Biochemist: The target is an endoribonuclease L-PSP family protein from Burkholderiales, possibly one domain of it, and the binder is a 74-residue minibinder.
Target sequence: MPAGHYAPAIIHDQLVYMSGTLPLGLSTHAPTPDSSFEAQLRQLLANCDAVLHAAGSATHKVISFTLYLTELGDWDAADQLLADFFGEHRPSRSVICVPRIRKGYAVQATLIAAL
Starting binder: DRARIERLIEVLASGNEEVQERLREALAALEAGDVEAARRGFRRLLRDHREVVEIVLWFADRELYEEIMDEENQ

Folding the sequences together gives this model.
Amino acid sequence: MPAGHYAPAIIHDQLVYMSGTLPLGLSTHAPTPDSSFEAQLRQLLANCDAVLHAAGSATHKVISFTLYLTELGDWDAADQLLADFFGEHRPSRSVICVPRIRKGYAVQATLIAAL
Amino acid sequence: DRARIERLIEVLASGNEEVQERLREALAALEAGDVEAARRGFRRLLRDHREVVEIVLWFADRELYEEIMDEENQ
């Protein structure tokens, strides 16, 4: 299978540009597209945190964060979980409802962070 | 930084001890300078667990990542 023509993240001029991140996990307990929105978003945010740290950044250095979800009714749950994730930090933020996300997931994110 | 890569493994391959072990073996080969052993290990992992493994490999060794991806696109 040919690889997609993209990187997990690009570091340029002291910024981290993260590609669209899904609630991926290899554990038998990792969420699937049929899992609750909350379970999927928790895994997604853990993945974002792990990639940020791998890039040499951190959640408090996120400048811009965009969340895509497939059900607008999940907005309040997303807002609460994002507040918990960022804590006192307040990045620029968008939450956007879309018809579908790859593989049937309920949620996806992208972000830009400082190093 | 190996500590940063360990966090990726812990989050993305949590609960899959076989994949975690094989990822760590490939990383150890890379640190030891055995690039061909690392290449073989990562190629095998990419066949079975591409989306997770490519993230780990990208941060572990960009040049090896690019070499493997160029080979697959030929």
Both the structures and the binding effects discussed here come out of calculation, not experiment. The first variant has three mutations: leucine in place of Glu51, leucine in place of Ile55 and tyrosine in place of Glu72. On helix 4, Glu51 lies against the target's Leu24 and forms salt bridges with its Arg102 and Lys103, while Ile55 packs on its Pro8. Glu72, on helix 5, just grazes the target's Ala3. What happens?

Structural biologist: The variant is predicted to weaken binding, so the starting design remains the incumbent. The model doesn't place the complex confidently enough to read new contacts. A likely factor is charge: leucine cannot pair with the target's Arg102 and Lys103 as Glu51 does.

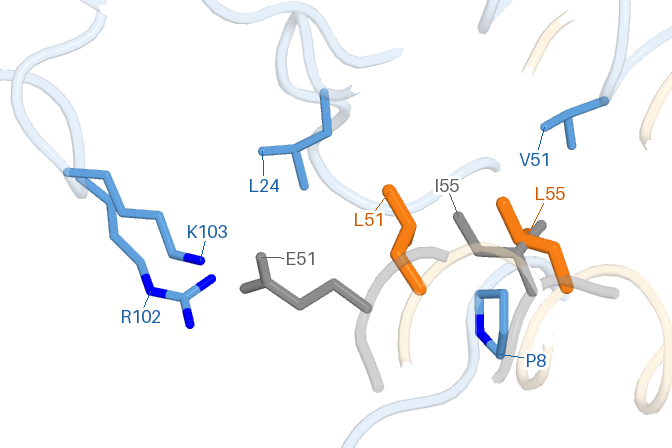
Leucine in place of Glu51 and of Ile55, with old side chains gray, new ones orange and the target's Pro8, Leu24, Val51, Arg102 and Lys103 blue. Dashes in these pictures mark polar contacts in a single prediction; the text follows the consensus of the predictions, so the two can differ.

Biochemist: Next come tyrosine in place of Arg4, tryptophan in place of Glu51 and tyrosine in place of Phe59. Arg4, on helix 1, packs on the target's His53 and Ala54. Phe59, on helix 4, sits against its Val51, Ala54 and Ala55. Glu51 has the salt bridges you just mentioned.

Structural biologist: This one is predicted to be strongly deleterious, and the incumbent stands. Again there is no reliable pose to inspect. Tryptophan also lacks the negative charge of Glu51, which may contribute, but three mutations arrive together and their shares can't be separated.

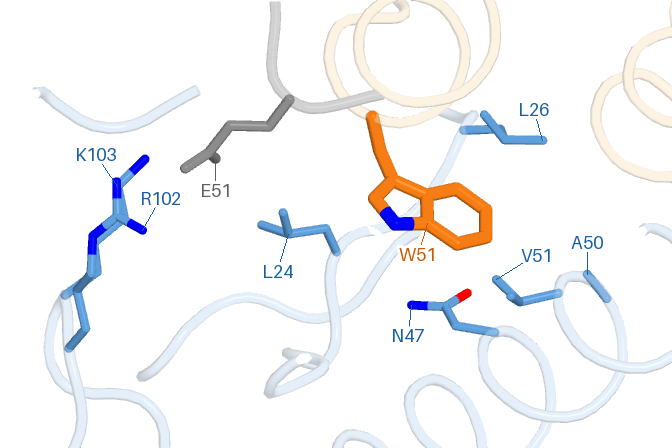
Tryptophan in place of Glu51, shown with the target's Leu24, Leu26, Asn47, Ala50, Val51, Arg102 and Lys103.

Biochemist: Now four mutations: alanine in place of Arg7, isoleucine in place of Leu8, arginine in place of Val19 and threonine in place of Glu54. Arg7 forms a salt bridge with the target's Asp49 and packs on His53. Leu8 packs on the target's Ala50, Val51 and Ala54, Val19 on its Leu26, and Glu54 hydrogen-bonds to its Tyr6.

Structural biologist: Binding is predicted to weaken greatly, so nothing is carried forward. The interface isn't modelled with confidence. Alanine at 7 gives up the charge that pairs with Asp49, and arginine at 19 brings a charge to apolar Leu26; either could hurt.

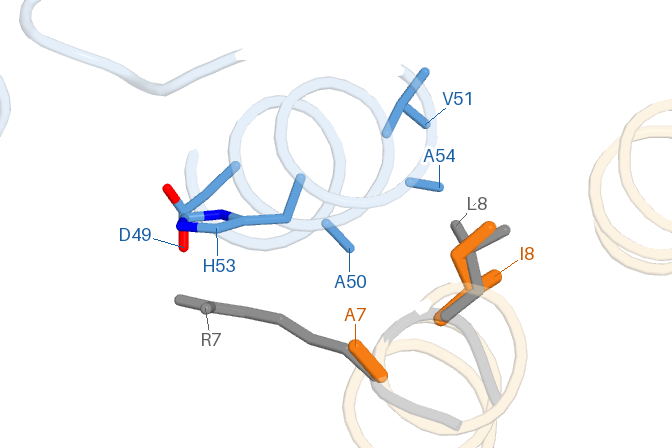
Alanine in place of Arg7 and isoleucine in place of Leu8, shown with the target's Asp49, Ala50, Val51, His53 and Ala54.

Biochemist: What about tyrosine in place of Leu12, arginine in place of Gly15, leucine in place of Ile55 and glutamate in place of Asn73? Leu12 packs on the target's Asn47 and shares a backbone-to-backbone hydrogen bond with its Leu26. Gly15 hardly meets Ser27, Ile55 packs on Pro8, and Asn73 lies at the edge near Pro2 and Ala3.

Structural biologist: Taken together they are predicted to be neutral, and the incumbent is unchanged. Tyr12 and Leu55 keep the contacts of the residues they replace, and Arg15 gains a hydrogen bond to the target's His29. Elsewhere, Glu51 loses its salt bridge with Arg102 and Ser14 its backbone hydrogen bond with Ser27. Those gains and losses may roughly cancel.

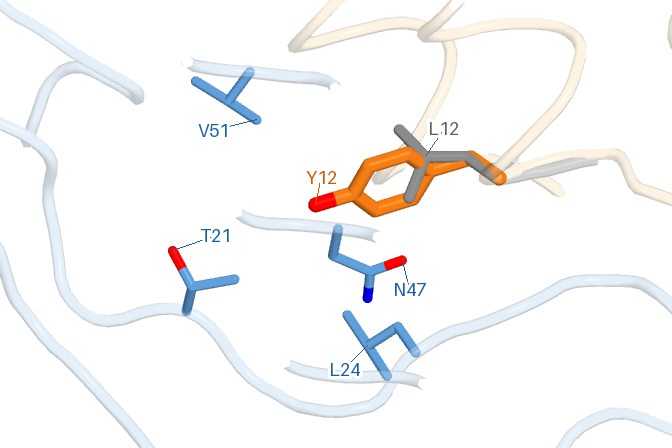
Tyrosine in place of Leu12, shown with the target's Thr21, Leu24, Asn47 and Val51.

Biochemist: Leu12 again, this time with methionine in its place, plus glycine in place of Ser14. Ser14, in the loop after helix 1, has that backbone-to-backbone hydrogen bond with the target's Ser27.

Structural biologist: The pair is predicted to strengthen binding. Met12 and Gly14 are carried forward in a new incumbent. Met12 keeps Asn47 and the backbone bond to Leu26 and adds packing on the target's Leu24, while Gly14 loses its bond to Ser27. Methionine's long, apolar side chain probably suits Leu24, though glycine's share is unknown.

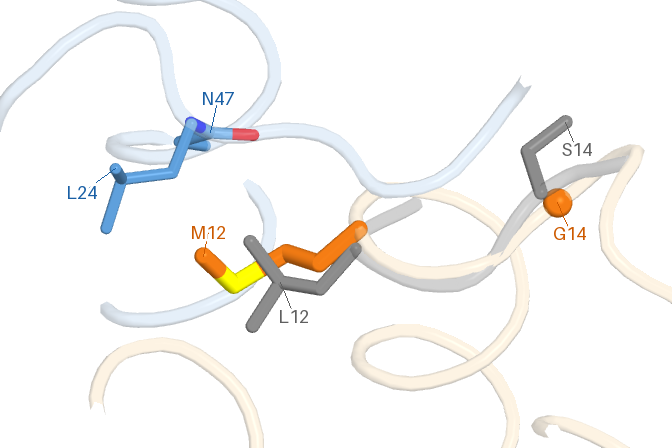
Methionine in place of Leu12 and glycine in place of Ser14, shown with the target's Leu24 and Asn47.

Biochemist: On that design, try arginine in place of Leu8 and methionine in place of Glu51. Leu8 still packs on the target's Ala50, Val51 and Ala54, and Glu51 still pairs with Arg102 and Lys103.

Structural biologist: A large loss of binding is predicted, and the incumbent holds. No trustworthy pose emerges. The likely trouble is charge in both places: one added against small apolar residues, one removed from beside two basic ones.

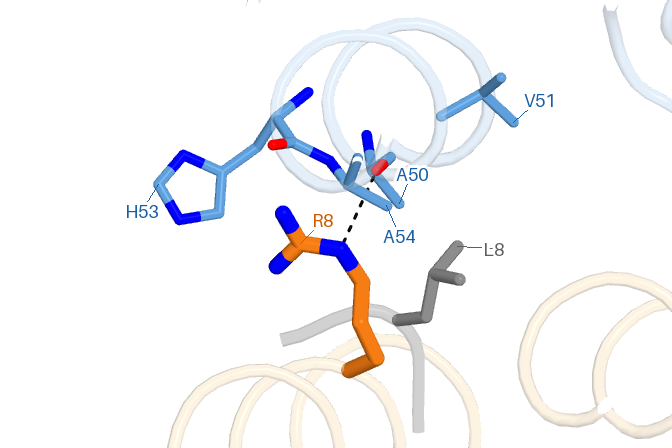
Arginine in place of Leu8, shown with the target's Ala50, Val51, His53 and Ala54.

Biochemist: Then serine in place of Asp1, tryptophan in place of Tyr65 and methionine in place of Glu72. Asp1 has no steady contact with the target. Tyr65, on helix 5, packs on its Pro8, and Glu72 only skims Met1, Pro2 and Ala3.

Structural biologist: This variant is predicted to be beneficial, and all three mutations join the incumbent. Trp65 now covers the target's Tyr6, Ala7 and Pro8, and Met72 packs on Met1 and Ala3. Ser1 still touches nothing steadily. Larger apolar surface at 65 and 72 is the plausible reason, without a way to divide the credit.

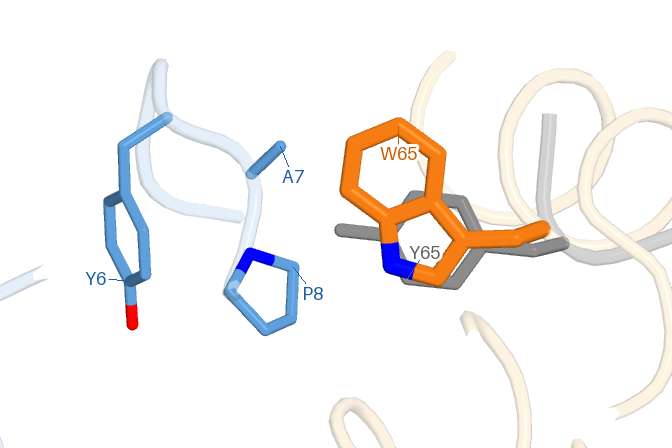
Tryptophan in place of Tyr65, shown with the target's Tyr6, Ala7 and Pro8.

Biochemist: Next are phenylalanine in place of Arg47, tyrosine in place of Glu51, valine in place of Phe59 and phenylalanine in place of Asn73. Arg47 barely reaches the target's Met1. Phe59 covers Val51, Ala54 and Ala55, and Asn73 now packs on Ala3 and hydrogen-bonds to its backbone.

Structural biologist: The prediction is strongly deleterious, so the incumbent stays. Tyr51 packs on the target's Leu24 but has no salt bridges, Val59 reaches only Ala54, and Phe73 loses the hydrogen bond. The smaller side chain at 59 and the missing charge at 51 both probably cost something.

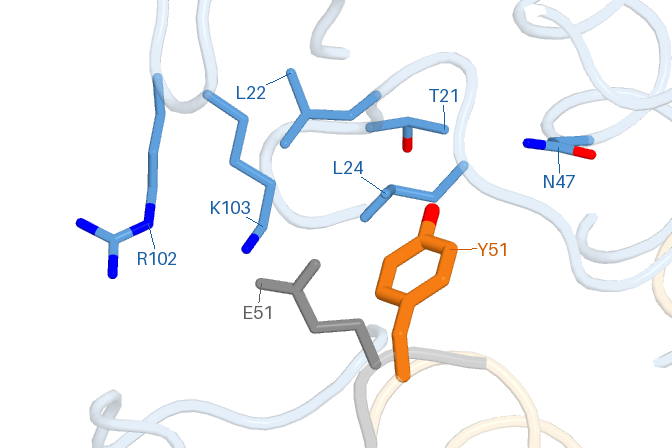
Tyrosine in place of Glu51, shown with the target's Thr21, Leu22, Leu24, Asn47, Arg102 and Lys103.

Biochemist: Would tyrosine do better at 51 in other company? Here it replaces Glu51, Arg50 and Met72 together. Arg50 hydrogen-bonds to the backbone of the target's Pro2 but sits near the like-charged Arg102. Met72 packs on Met1 and Ala3.

Structural biologist: Binding is predicted to weaken, and the incumbent survives. Tyr50 packs on the target's Met1 and Ala3, Tyr72 on Met1, Pro2 and Ala3, and Tyr51 on Leu24 with a hydrogen bond to the backbone of Leu22. Even with those contacts, the salt bridges to Arg102 and Lys103 are gone, which may outweigh them.

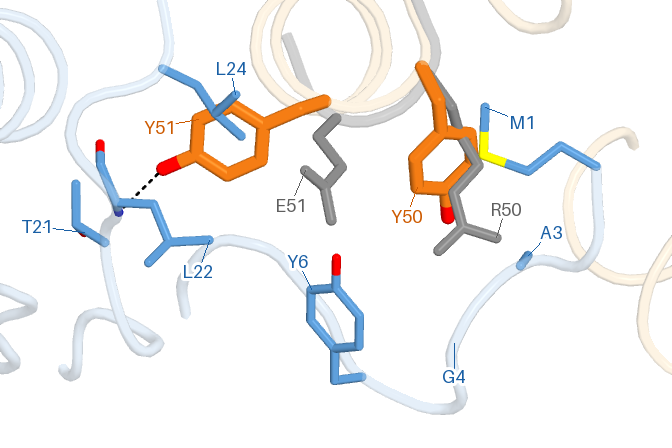
Tyrosine in place of Arg50 and of Glu51, shown with the target's Met1, Ala3, Gly4, Tyr6, Thr21, Leu22 and Leu24.

Biochemist: Now leucine in place of Val19, alanine in place of Leu46, phenylalanine in place of His49 and glycine in place of Arg50. Val19 and His49 both pack on the target's Leu26, Leu46 barely meets Met1, and Arg50 is as before.

Structural biologist: The set is predicted to improve binding, and all four mutations are carried forward. Leu19 and Phe49 still pack on Leu26; Ala46 and Gly50 have no steady contact. Glu51 gains a hydrogen bond to the target's Tyr6, while Glu54 loses its own. More apolar surface facing Leu26 may help, but no single mutation is isolated.

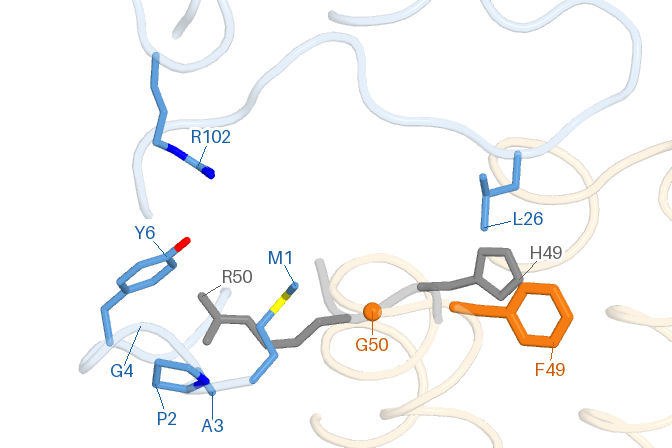
Phenylalanine in place of His49 and glycine in place of Arg50, shown with the target's Met1, Pro2, Ala3, Gly4, Tyr6, Leu26 and Arg102.

Biochemist: Back to helix 1: tyrosine in place of Arg7 and of Leu8, with glycine in place of Ala60. Arg7 has its salt bridge with the target's Asp49 and packs on Ala50 and His53. Leu8 packs on Ala50, and Ala60 touches nothing steadily.

Structural biologist: A severe loss is predicted, leaving the incumbent in place. Tyr7 does hydrogen-bond to Asp49, and Tyr8 packs on Ala50 and Val51. Yet Val11 loses its backbone hydrogen bond to the target's Gln43, and Met12 loses Leu24. Tyrosine at 8 may simply be too bulky for this close packing.

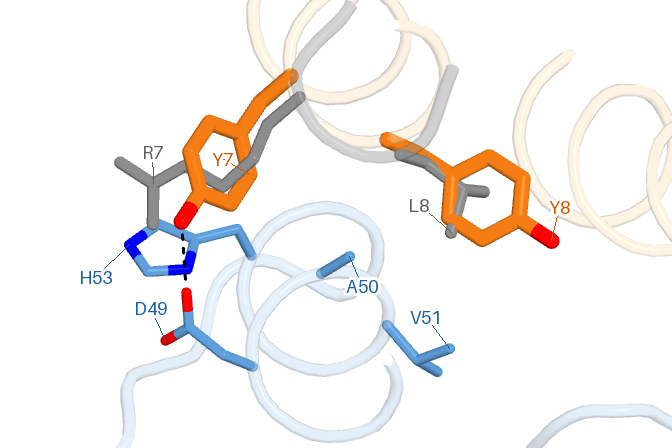
Tyrosine in place of Arg7 and of Leu8, shown with the target's Asp49, Ala50, Val51 and His53.

Biochemist: Consider glutamine in place of Asn16, tyrosine in place of Leu19, methionine in place of Phe49 and leucine in place of Val52. The side chain of Asn16 hydrogen-bonds to the backbone of the target's Leu26. Leu19 and Phe49 pack on Leu26, and Val52 on Gly25 and Leu26.

Structural biologist: That combination is predicted to be highly deleterious, and the incumbent is kept. Gln16 keeps the hydrogen bond, and Tyr19 and Met49 still pack on Leu26, but Leu52 has no steady contact. Changed side-chain sizes around Leu26 may spoil the fit; the contacts explain only part of so large a drop.

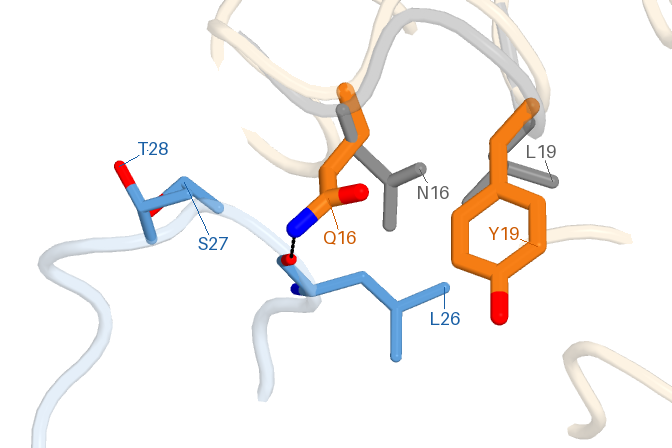
Glutamine in place of Asn16 and tyrosine in place of Leu19, shown with the target's Leu26, Ser27 and Thr28.

Biochemist: And smaller residues on helix 4? Serine replaces Glu51 and alanine Val52, with isoleucine in place of Met72. Glu51 now has the hydrogen bond to the target's Tyr6, packing on Leu24 and both salt bridges. Met72 packs on Ala3.

Structural biologist: Predicted binding falls sharply, and the incumbent is untouched. Ser51 hardly meets Leu24, Ala52 keeps Leu26 but not Gly25, and Ile72 packs on Pro2 and Ala3. Serine is both uncharged and short, so the loss of Glu51's contacts is the likeliest cause.

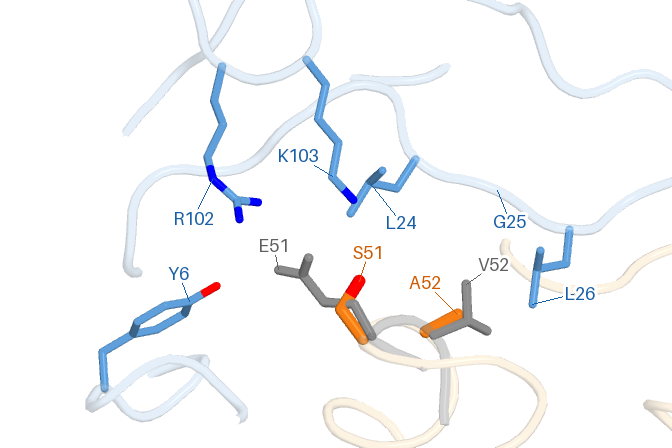
Serine in place of Glu51 and alanine in place of Val52, shown with the target's Tyr6, Leu24, Gly25, Leu26, Arg102 and Lys103.

Biochemist: Next, leucine in place of Arg7, phenylalanine in place of Gly14 and phenylalanine in place of Met72. Gly14 has a backbone-to-backbone hydrogen bond with the target's Thr28.

Structural biologist: It is predicted to weaken binding by a wide margin, so the incumbent remains. Leu7 still packs on the target's Ala50 and His53, but its link to Asp49 is gone. Phe14's backbone bonds to Ser27 instead, and Phe72 makes only glancing contact. Losing the positive charge at 7 probably matters.

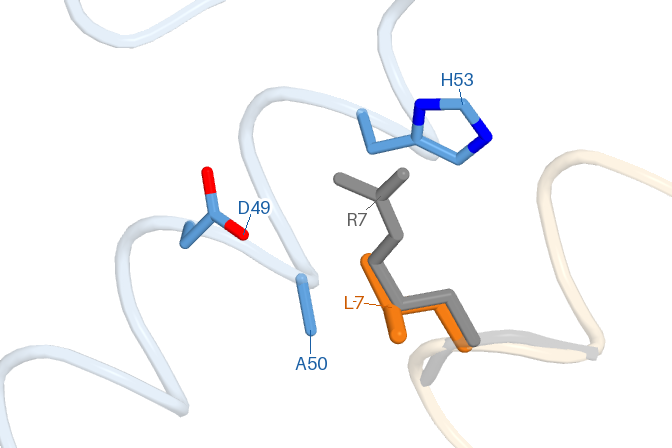
Leucine in place of Arg7, shown with the target's Asp49, Ala50 and His53.

Biochemist: Does an aromatic at 7 fare differently beside another partner? Take tryptophan in place of Arg7 and valine in place of Asn73, whose side chain hydrogen-bonds to the backbone of the target's Ala3.

Structural biologist: The pair is predicted to be deleterious, and the incumbent carries on. Trp7 packs on Ala50 but loses Asp49 and His53, and Val73 makes no steady contact. Neither newcomer can replace the polar interaction it removes, which fits the result.

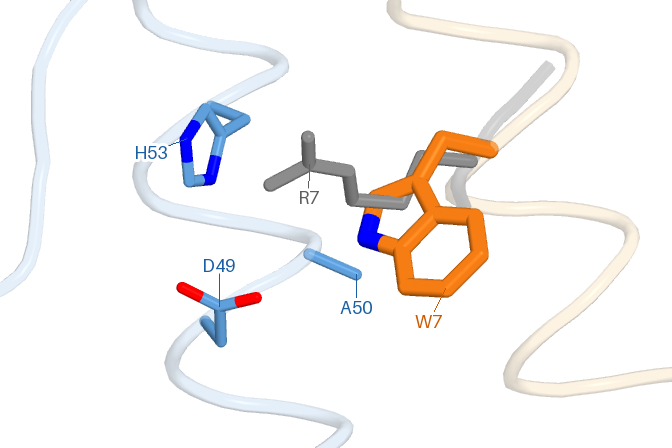
Tryptophan in place of Arg7, shown with the target's Asp49, Ala50 and His53.

Biochemist: Four more polar choices: threonine in place of Asn16, aspartate in place of Leu19, glutamine in place of Phe59 and histidine in place of Asn73. Their present partners are the target's Leu26 for both Asn16 and Leu19, Val51, Ala54 and Ala55 for Phe59, and Ala3 for Asn73.

Structural biologist: Binding is predicted to suffer badly, and none of these is adopted. The pose is too uncertain to give new contacts. Aspartate and glutamine would put charge or polarity against apolar residues, a plausible part of the problem.

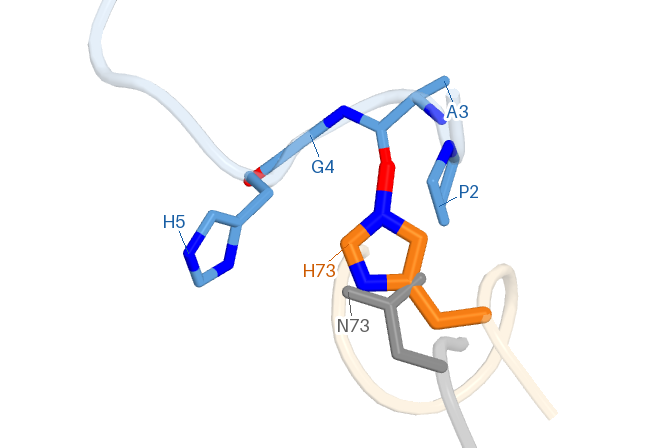
Histidine in place of Asn73, shown with the target's Pro2, Ala3, Gly4 and His5.

Biochemist: Now serine in place of Ala13 and histidine in place of Glu51. Ala13 only brushes the target's Leu26 and Ser27, while Glu51 keeps its full set of contacts.

Structural biologist: The variant is predicted to weaken binding, so the incumbent stays put. Ser13 behaves like Ala13. His51 packs on the target's Tyr6 and Leu24 but has neither the hydrogen bond nor the salt bridges, and the missing negative charge is the likely reason.

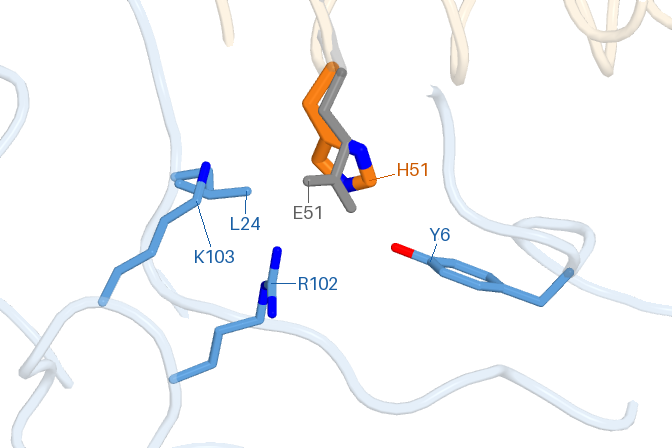
Histidine in place of Glu51, shown with the target's Tyr6, Leu24, Arg102 and Lys103.

Biochemist: Finally, glutamate in place of Ala13, isoleucine in place of Leu19 and glutamate in place of Arg62. Leu19 packs on the target's Leu26, and Arg62 has no steady contact.

Structural biologist: A large loss is predicted, and the incumbent stands. With no dependable pose, the contacts can't say which mutation is responsible. A charge at 13, close to Leu26, is one suspect.

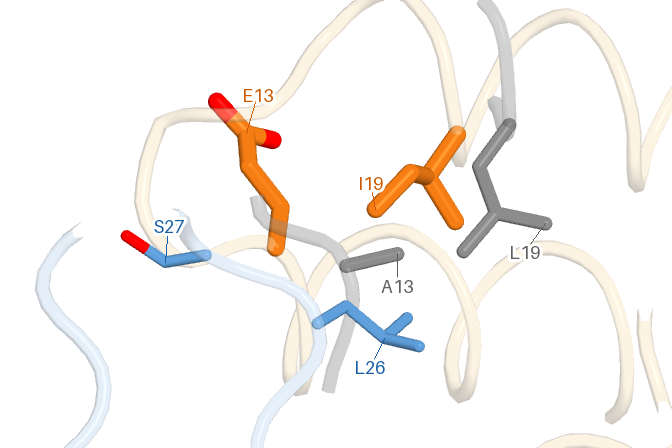
Glutamate in place of Ala13 and isoleucine in place of Leu19, shown with the target's Leu26 and Ser27.

Biochemist: So which design comes out on top?

Structural biologist: The one carrying Ser1, Met12, Gly14, Leu19, Ala46, Phe49, Gly50, Trp65 and Met72. It is predicted to bind far more strongly than the starting design, with a confidently modelled interface.
Final binder: SRARIERLIEVMAGGNEELQERLREALAALEAGDVEAARRGFRRLARDFGEVVEIVLWFADRELWEEIMDEMNQ

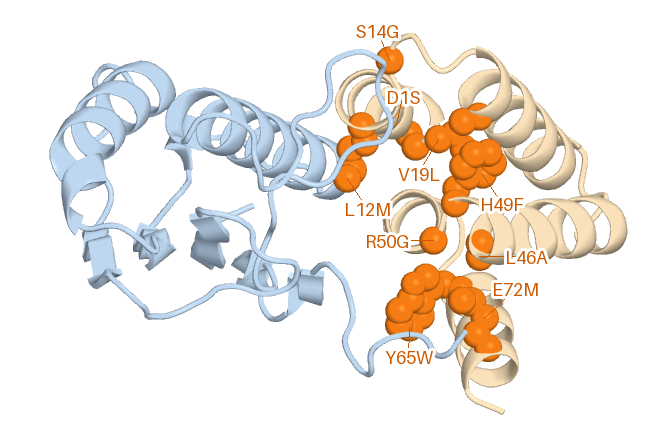
The whole final complex, with the target pale blue, the binder pale orange and the side chains that differ from the start as orange spheres.

Biochemist: What does this target want from a binder, then?

Structural biologist: The predictions favor a negative charge at 51, facing the target's Arg102 and Lys103. Leucine, tryptophan, methionine, tyrosine, serine and histidine all appear there only in weaker variants, though always alongside other mutations. They also favor a positive charge at 7 for Asp49: alanine, tyrosine, leucine and tryptophan fare no better, with the same caveat.

Biochemist: And the apolar positions?

Structural biologist: Keep Leu8 and Phe59 against the target's Ala50, Val51, Ala54 and Ala55; every replacement tried there comes in a much weaker variant. Leu19, Phe49 and Val52 suit the surface around Leu26, and charge at 19 looks risky. Met12 reaches Leu24, Trp65 covers Tyr6 and Ala7, and Met72 meets Ala3, where tyrosine, isoleucine and phenylalanine bring no gain.

Biochemist: What about the small and polar ones?

Structural biologist: Asn16 and Asn73 hydrogen-bond to the target's backbone and look worth keeping, and glycine serves at 14 and 50. What to avoid is trading the charges at 7 and 51 for extra packing, or crowding the close contact at 8. Since every variant combines mutations, these are preferences to test one at a time, not proven rules.